The target was an S-protein homolog from the tea plant, Camellia sinensis. The site lay across a set of strands and their adjoining loops, a surface that mixed aromatic rings with acidic and amide side chains.

Target sequence: MKKSFIPLVILTFHLLCSTTMSGLFPSYWVYIINNLPANSNSLQVHCQSKDDDLGMRTLQTNQEFNWFFRVNLIGTTLFFCHFYWNTKDISFAVYDSRLDSYCSTALQDNYCYWSVRADGFYISNDEMTWIEINNWPS

The starting binder was an antibody Fv: VH: QVQLVQSGAEVKKPGASVKVSCKAFGYTFTDYKIHWVRQAPGQGLEWVGWINPDNGQTNYAQKFQGRVTMTRDTSISTAYMELSRLRSDDTAVYYCARRVSPIRALDIWGQGTMVTVSS VL: DIQMTQSPSSVSASVGDRVTIACRASESIYYKLNWYQQRPGKAPQLLIYAADKLQSGVPSRFSGSGSGTDFTLTINSLQPEDFATYYCQQQINQSTTFGGGTKLEIK

Predicted complex (target, then binder):
């Protein structure tokens, strides 16, 4: 059990009810957007989770790809991506529960927009306010 | 009152350029992308592109690559779309529209600017 | 580009009728589809976003449904102001495309 529901003495029933009574399982869109300079070499990205391999994607400047999922019952959903540009590469989680606060919206779905830039990797839930999370290796 | 107000109608000859303006009122201009959409007489809607007013980033439909330039002036909350090397089939009403994040929907539209291209 | 096909291209109906308009995407767009209404001589107005969510101020007689590739706009109990052209639009990518439109005419 990764989540605590201890405030109730009916432990076995409250776990099942808590999951179902929260309404919809939280859902997420993840977008990977190539915002590298115009006429830059393409960005290659390989994204996957434990159960899903989204394949290698080649993105020209301003191209993007995305996917949709609902988080699993125990909160361990993880998508990680490996980014290749020029001679550089880096791998990191583009979604896990630590990123929820960056992706949360007031809407039905949450959005993790990733802007891949020459000066780093930025996350947003609205594509207007961006927060730098990672950088390319030196 | 949230609104987008566009410049007036234009009549142009083939080969000329036109620049349409779109001024935002009642909201923070740099918080929303601006899309440009055109509609030829009696025809449907055709997406031209968008601009992010905060950083000037643009994305153009392939059909317009090399002929369209979108810019903005944040000091007067105004977006611009310039279309060059005009042809008669560029005759259309040109709309600007605000994109609501994160759902990527166009919730506020300008009144439209008629651009007529004729010899 | 993702192609958006609307059908029918036009439909005639009477006040009080129920009308359905279809929109089909050339590939899955999940539920990233918007509907717009355009009255003659006016700019389009957003009706529905995310396939089935009504924009603020839109009457409840409008509803949307569908996911993946097949979507429907339904207007229950048509009113005189509903006679307009309706467009679907896909929103899954940075670029976007509209359907060809469906003109709803009074019988």
């Amino acid at each position: 059990m990764k989540k605590s529901f201890i405030p109730l003495v009916i432990l076995t029933f409250h776990l099942l009810c808590s999951t179902t009574m929260s309404g919809l399982f939280p859902s997420y869109w993840v977008y990977i957007i190539n915002n590298l300079p115009a006429n830059s070499n393409s960005l290659q990205v390989h994204c996957q989770s434990k159960d899903d391999d989204l394949g290698m994607r080649t993105l020209q400047t301003n191209q993007e790809f995305n996917w949709f999922f609902r988080v699993n019952l125990i909160g361990t959903t993880l998508f990680f991506c490996h980014f290749y540009w020029n001679t550089k590469d880096i791998s990191f989680a583009v979604y896990d529960s630590r990123l929820d606060s960056y992706c949360s919206t007031a809407l039905q779905d949450n959005y993790c927009y990733w802007s891949v830039r020459a000066d780093g990797f930025y996350i947003s839930n609205d594509e207007m306010t961006w927060i730098e999370i990672n950088n390319w290796p030196s | 009152q949230v609104q987008l107000v566009q410049s007036g109608a234009e009549v142009k000859k083939p080969g000329a350029s036109v620049k349409v303006s779109c001024k935002a009122f009642g909201y923070t201009f740099t918080d929303y992308k601006i899309h440009w959409v055109r509609q030829a007489p009696g025809q449907g809607l055709e997406w031209v592109g968008w601009i992010n007013p905060d950083n000037g980033q643009t994305n153009y439909a392939q059909k317009f690559q090399g002929r369209v330039t979108m810019t903005r002036d944040t000091s007067i909350s105004t977006a611009y779309m310039e279309l060059s090397r005009l042809r008669s089939d560029d005759t259309a009403v040109y709309y600007c529209a605000r994109r609501v994040s994160p759902i990527r929907a166009l919730d506020i539209w300008g009144q439209g600017t008629m651009v007529t291209v004729s010899s | 580009d993702i192609q958006m096909t609307q059908s029918p291209s036009s439909v005639s109906a009477s006040v009080g009728d129920r009308v359905t308009i279809a929109c089909r995407a050339s590939e899955s767009i999940y539920y990233k589809l918007n509907w717009y209404q355009q009255r003659p001589g006016k700019a389009p107005q957003l009706l529905i976003y995310a396939a089935d969510k009504l924009q603020s101020g839109v009457p409840s007689r409008f509803s949307g449904s569908g996911s993946g590739t097949d979507f429907t706009l339904t207007i229950n109990s048509l009113q005189p102001e509903d006679f307009a052209t309706y467009y679907c639009q896909q929103q899954i990518n940075q670029s976007t495309t509209f359907g060809g439109g469906t003109k709803l005419e009074i019988k």

H: and L: mark the binder's heavy and light chains, each numbered sequentially, and residues without a prefix belong to the target. All structures and binding effects described here were computed, and none was measured.

In the starting model, the light chain lay against Trp29 and the strand bearing Glu64 and Asn66, while the heavy chain reached Leu107, Tyr111, Tyr113 and the loop from Asp126 to Met128. Each step was made on the running best, initially this design.

Against the running best, the L:Tyr30Arg/L:Tyr31Asn variant tied on predicted affinity and was set aside. Both CDR-L1 positions still rested against Trp29. L:Arg30 added hydrogen bonds to Asn66, but L:Asn31 lacked the tyrosine's bonds to Trp29 and Asp109, and L:Lys32 lost its bond to Tyr111. Gains and losses may have cancelled.

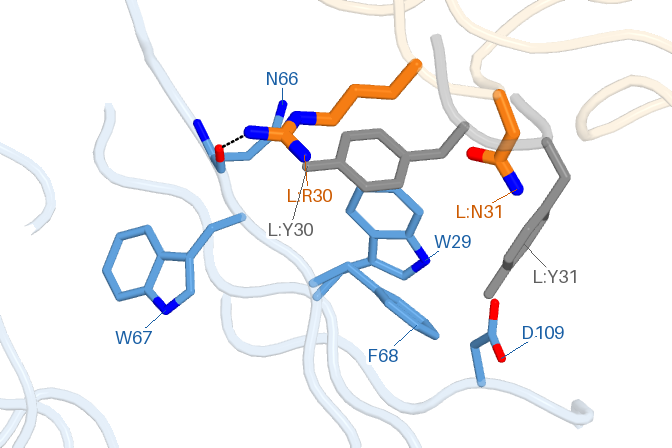
L:Tyr30Arg/L:Tyr31Asn near Trp29, Asn66 and Asp109, with old side chains in gray, new ones in orange and target residues in blue. Here and below, any dashes link polar atoms that lie close in one sampled model; the discussion ignores those that don't recur across predictions.

Under H:Tyr32Trp/H:Thr58Ala, computed affinity moved downward. The original residues, in CDR-H1 and CDR-H2, had only grazed Met128 and Asn62, respectively. The variant could not be placed reliably on the target, so the contacts did not reveal which substitution was responsible.

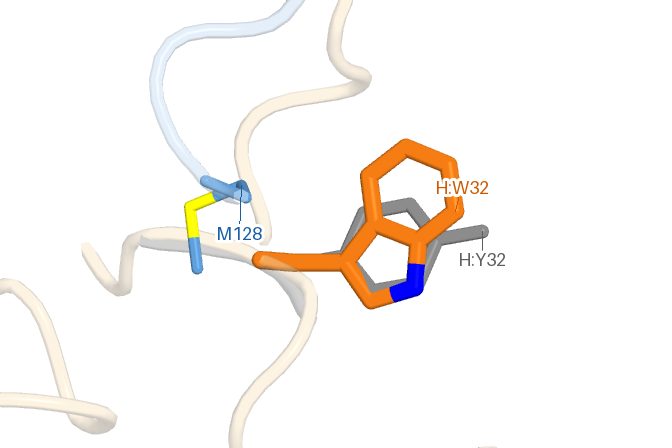
H:Tyr32Trp beside Met128, with the variant laid onto the earlier design's pose.

The next step, L:Gln94Asn, left predicted binding about the same and was not kept. The shorter CDR-L3 amide still bonded to the Asn62 backbone and lay against Glu64, though its backbone hydrogen bond to Glu64 disappeared. The salt bridge from H:Lys33 to Glu127 also went, at no evident net cost.

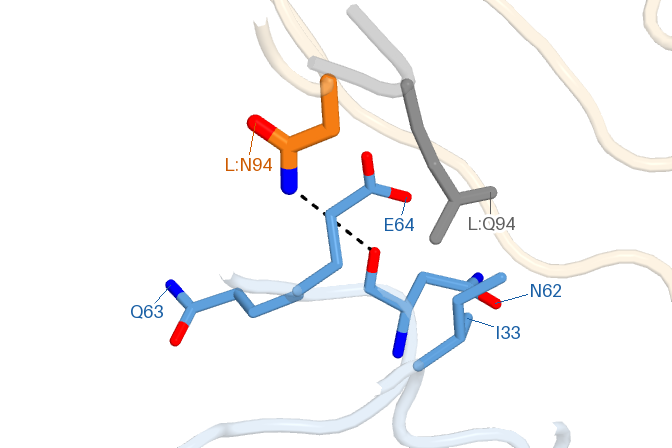
L:Gln94Asn with Ile33, Asn62 and Glu64.

Our model suggested that L:Gln91Ser greatly enhanced recognition of the target, and this variant became the running best. Both glutamine and serine at this CDR-L3 position merely brushed the target's Tyr31. Elsewhere, L:Ile92 lost a backbone hydrogen bond to Asn66 and H:Pro102 gained packing against Tyr113, but that packing had also appeared in the ties. The contacts therefore did not explain the gain, although a smaller side chain may have let the neighboring loops settle.

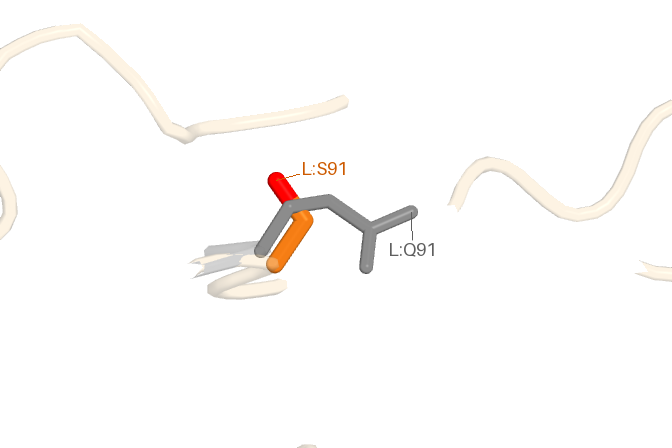
L:Gln91Ser, with no target residue close enough to be drawn.

The H:Ile103Glu variant tied with the new running best on modelled affinity and was left behind. In CDR-H3, glutamate leaned on Leu107, which isoleucine had hardly reached. H:Ser101 gained a hydrogen bond to Glu127 while H:Lys33 lost its salt bridge there, suggesting an even exchange of contacts.

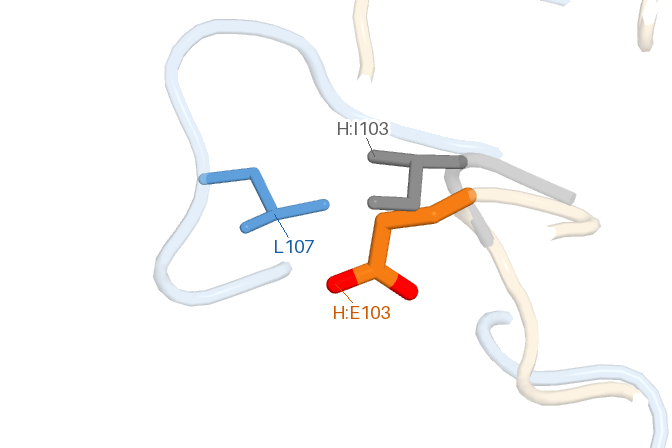
H:Ile103Glu beside Leu107.

Under H:Asn59Ser, predicted affinity did not move appreciably, and the asparagine stayed. It had packed against Asn62 from CDR-H2, whereas the shorter serine scarcely met that residue. This packing seemed to contribute little by itself.

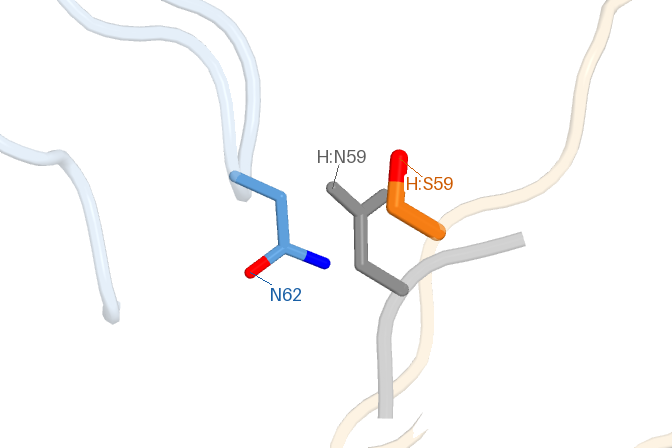
H:Asn59Ser beside Asn62.

Next came L:Lys32Val, which was predicted to hurt binding severely. The CDR-L1 lysine had lain against Trp29 and Tyr111 and hydrogen-bonded to the latter. The variant had no dependable binding pose, plausibly because a short, branched side chain offered neither the reach nor the charged tip of lysine.

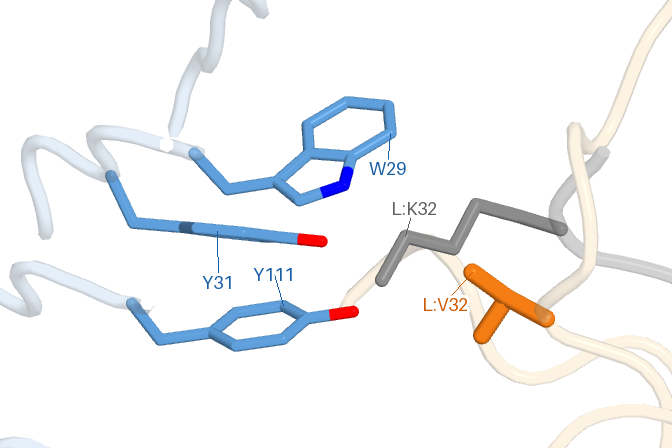
L:Lys32Val with the target's Trp29, Tyr31 and Tyr111.

The model suggested that L:Tyr31Ile hindered recognition. Tyrosine had packed against and hydrogen-bonded to both Trp29 and Asp109, while isoleucine held no lasting contact. Since asparagine had been tolerated here, albeit alongside L:Arg30, the position may have preferred a side chain with a polar group.

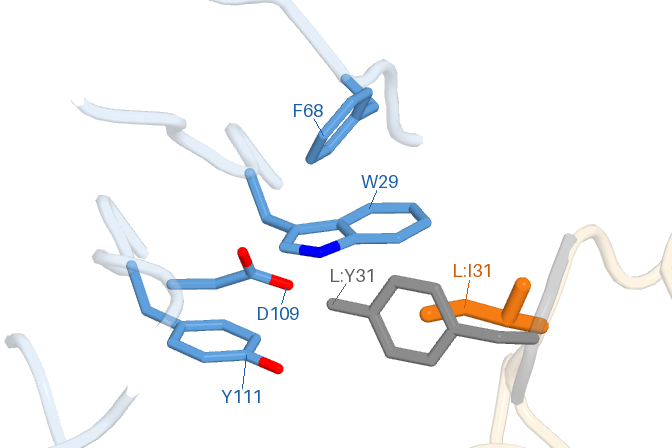
L:Tyr31Ile with Trp29, Phe68, Asp109 and Tyr111.

Against the running best, the L:Lys32Met variant lost heavily on predicted affinity. Methionine preserved the packing against Trp29 and Tyr111 but not the hydrogen bond, and heavy-chain contacts shifted around Glu127 and Met128. That bond had also vanished in the first step without a net penalty, so the positive charge, well suited to aromatic faces on an acidic surface, may have mattered more.

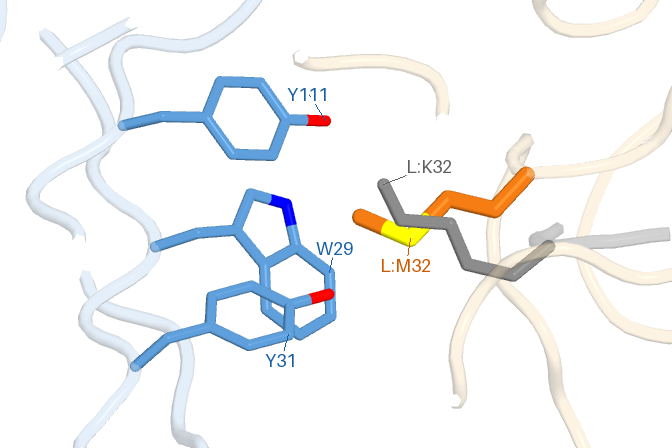
L:Lys32Met with the target's Trp29, Tyr31 and Tyr111.

Under H:Asp31Val/L:Lys32Met, computed affinity fell steeply. Valine in CDR-H1 packed against Met128, which aspartate had only skimmed. Methionine touched the target's Trp29, Tyr31 and Tyr111 but again made no hydrogen bond. The added nonpolar contact apparently could not make up for the missing lysine.

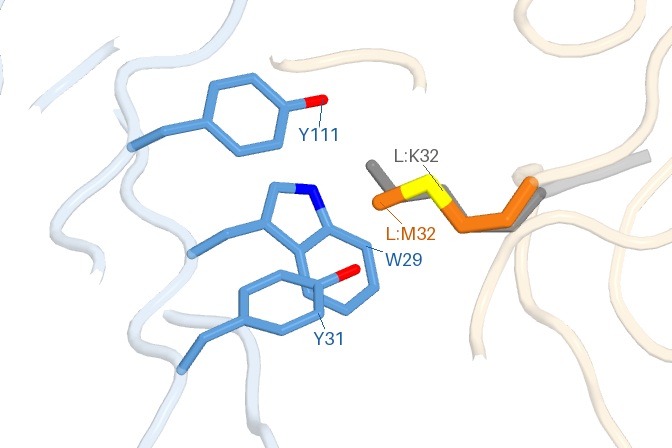
L:Lys32Met in the paired variant, with the target's Trp29, Tyr31 and Tyr111.

The following step, H:Pro102Gly/L:Ile92Asn, hurt modelled binding badly. Glycine kept the backbone hydrogen bond to Tyr113 but gave up proline's packing against Leu107, Tyr111 and Tyr113. L:Asn92 hydrogen-bonded to Asn66, replacing isoleucine's packing against Trp29 and Asn66 and its backbone bond to the target's Tyr31. L:Lys32 also parted from Tyr111. Lost nonpolar contact and a looser CDR-H3 were plausible causes, though neither substitution was tested alone.

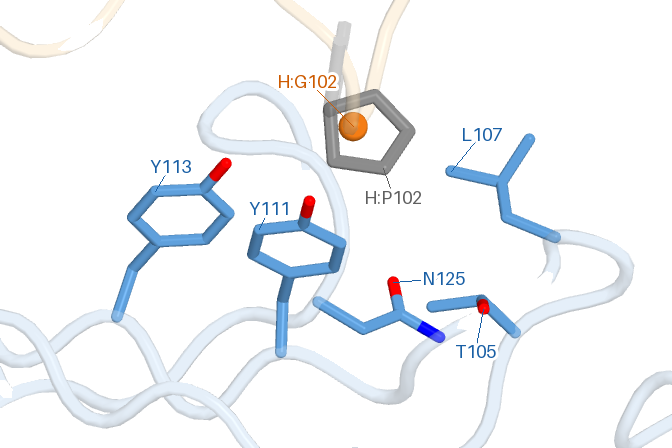
H:Pro102Gly with Leu107, Tyr111 and Tyr113.

Our model indicated that H:Lys33Trp/H:Pro102Met hindered recognition. Tryptophan traded the Glu127 salt bridge for a hydrogen bond to that residue's backbone and lay against Glu127 and Met128. Methionine reached Thr105, Leu107 and Tyr111 but lost both the packing and the backbone bond at Tyr113, while L:Gln94 lost bonds to Asn62 and Glu64. Losing Tyr113 may have been costly, but the effects could not be separated.

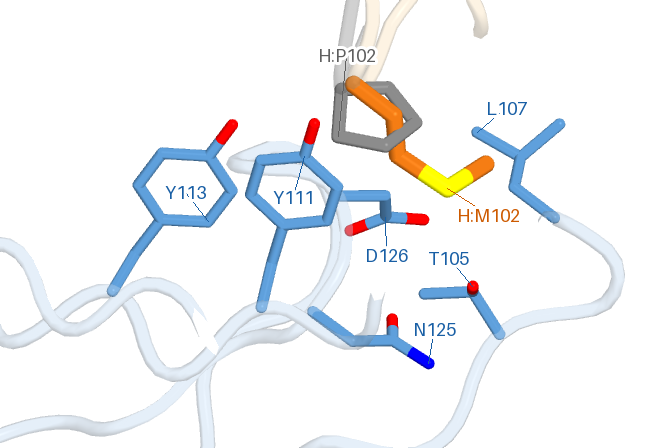
H:Pro102Met with Thr105, Leu107, Tyr111 and Tyr113.

The H:Lys33Tyr variant won on predicted affinity and became the running best, retaining L:Gln91Ser. In place of lysine's salt bridge, the CDR-H1 tyrosine hydrogen-bonded to the Glu127 backbone and packed against both Glu127 and Met128. A ring probably covered this loop better, while H:Arg104 still paired with the acid. Tryptophan had made similar contacts, which cast suspicion on H:Pro102Met in the preceding step.

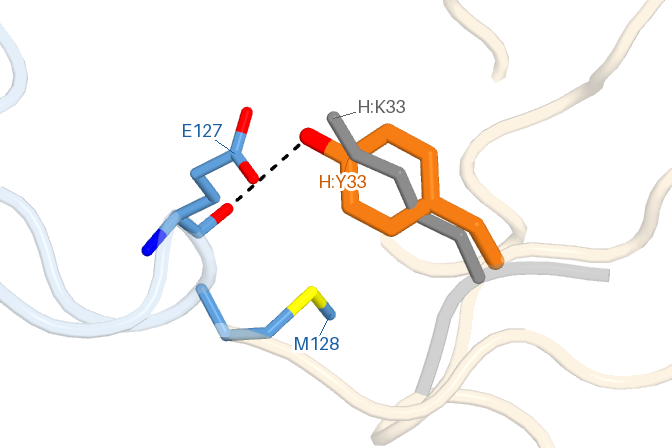
H:Lys33Tyr with Glu127 and Met128.

Under H:Pro53Gly/L:Gln94His, computed affinity moved upward, and both substitutions joined the running best. Neither proline nor glycine at the CDR-H2 position made steady contact with the target. Histidine reproduced glutamine's hydrogen bonds to Glu64 and the Asn62 backbone, and neighboring L:Asn93 gained packing against Glu64. The stiffer histidine or a more flexible CDR-H2 might have helped, but neither could be credited alone.

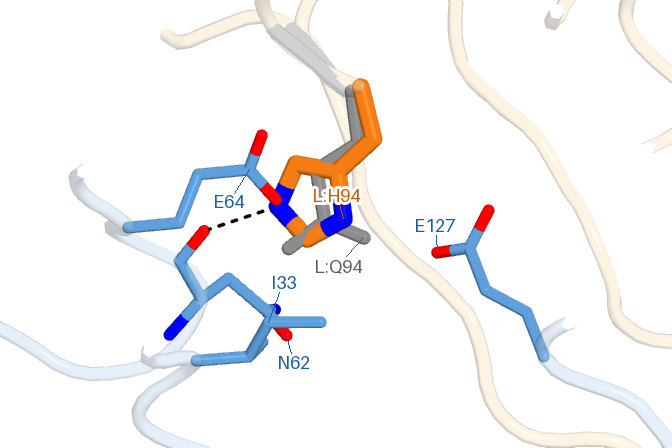
L:Gln94His with Ile33, Asn62, Glu64 and Glu127.

Then came H:Asp31Leu/H:Arg104Lys, which was predicted to hurt binding greatly. H:Asp31 had barely reached Met128, whereas H:Arg104 had rested on the target's Tyr31 and formed salt bridges with Glu64 and Glu127. No reliable pose emerged for the variant. Lysine may have been unable to span both acids as arginine's broad guanidinium group did, although the leucine could also have contributed.

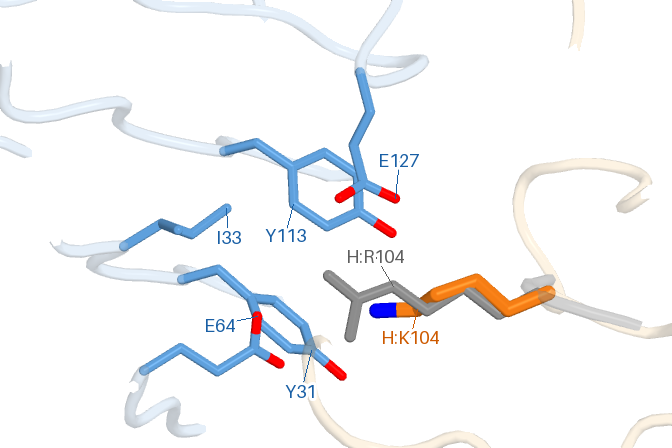
H:Arg104Lys with the target's Tyr31, Glu64 and Glu127, the variant laid onto the earlier design's pose.

The model suggested that H:Asn59Asp strongly hindered recognition. Aspartate still sat against Asn62, but L:Asn93 lost its packing against Glu64 and L:His94 lost a hydrogen bond to it. Because serine had been tolerated here in an earlier design, repulsion between the new negative charge and Glu64 was a reasonable inference.

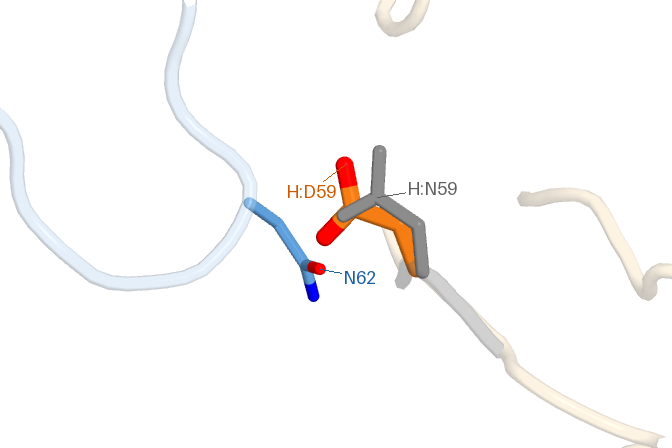
H:Asn59Asp beside Asn62.

The best design overall carried H:Lys33Tyr/H:Pro53Gly/L:Gln91Ser/L:Gln94His. It was predicted to bind far better than the start, and its interface was modelled with confidence.

Its sequence: VH: QVQLVQSGAEVKKPGASVKVSCKAFGYTFTDYYIHWVRQAPGQGLEWVGWINGDNGQTNYAQKFQGRVTMTRDTSISTAYMELSRLRSDDTAVYYCARRVSPIRALDIWGQGTMVTVSS VL: DIQMTQSPSSVSASVGDRVTIACRASESIYYKLNWYQQRPGKAPQLLIYAADKLQSGVPSRFSGSGSGTDFTLTINSLQPEDFATYYCQQSINHSTTFGGGTKLEIK

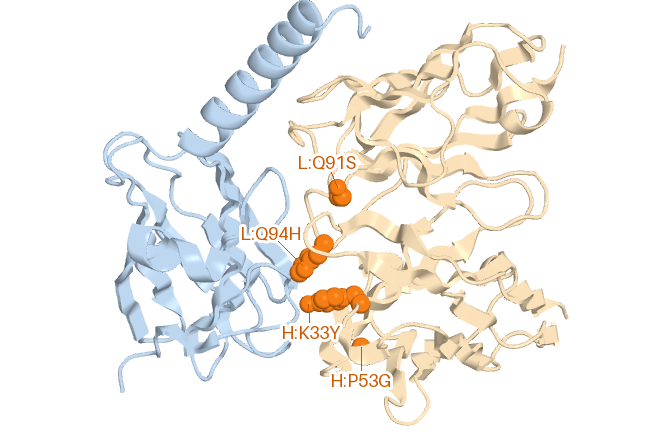
The whole final complex, with the target in pale blue, the binder in pale orange and side chains that differ from the start as orange spheres.

Around Trp29, Asp109 and Tyr111, the predictions favored the long, positively charged L:Lys32 and the hydrogen-bonding ring of L:Tyr31. They favored an aromatic H:Tyr33 against Glu127 and Met128, and a small L:Ser91 despite its minimal contact. On the less direct evidence of paired substitutions, they also favored a compact H:Pro102 against Leu107, Tyr111 and Tyr113, a nonpolar L:Ile92 beside Trp29, H:Arg104 bridging Glu64 and Glu127, and L:His94 at Asn62 and Glu64 together with H:Gly53. They argued against aliphatic replacements for L:Tyr31 or L:Lys32, against giving up CDR-H3's contacts with Tyr113, and against an acid in place of H:Asn59.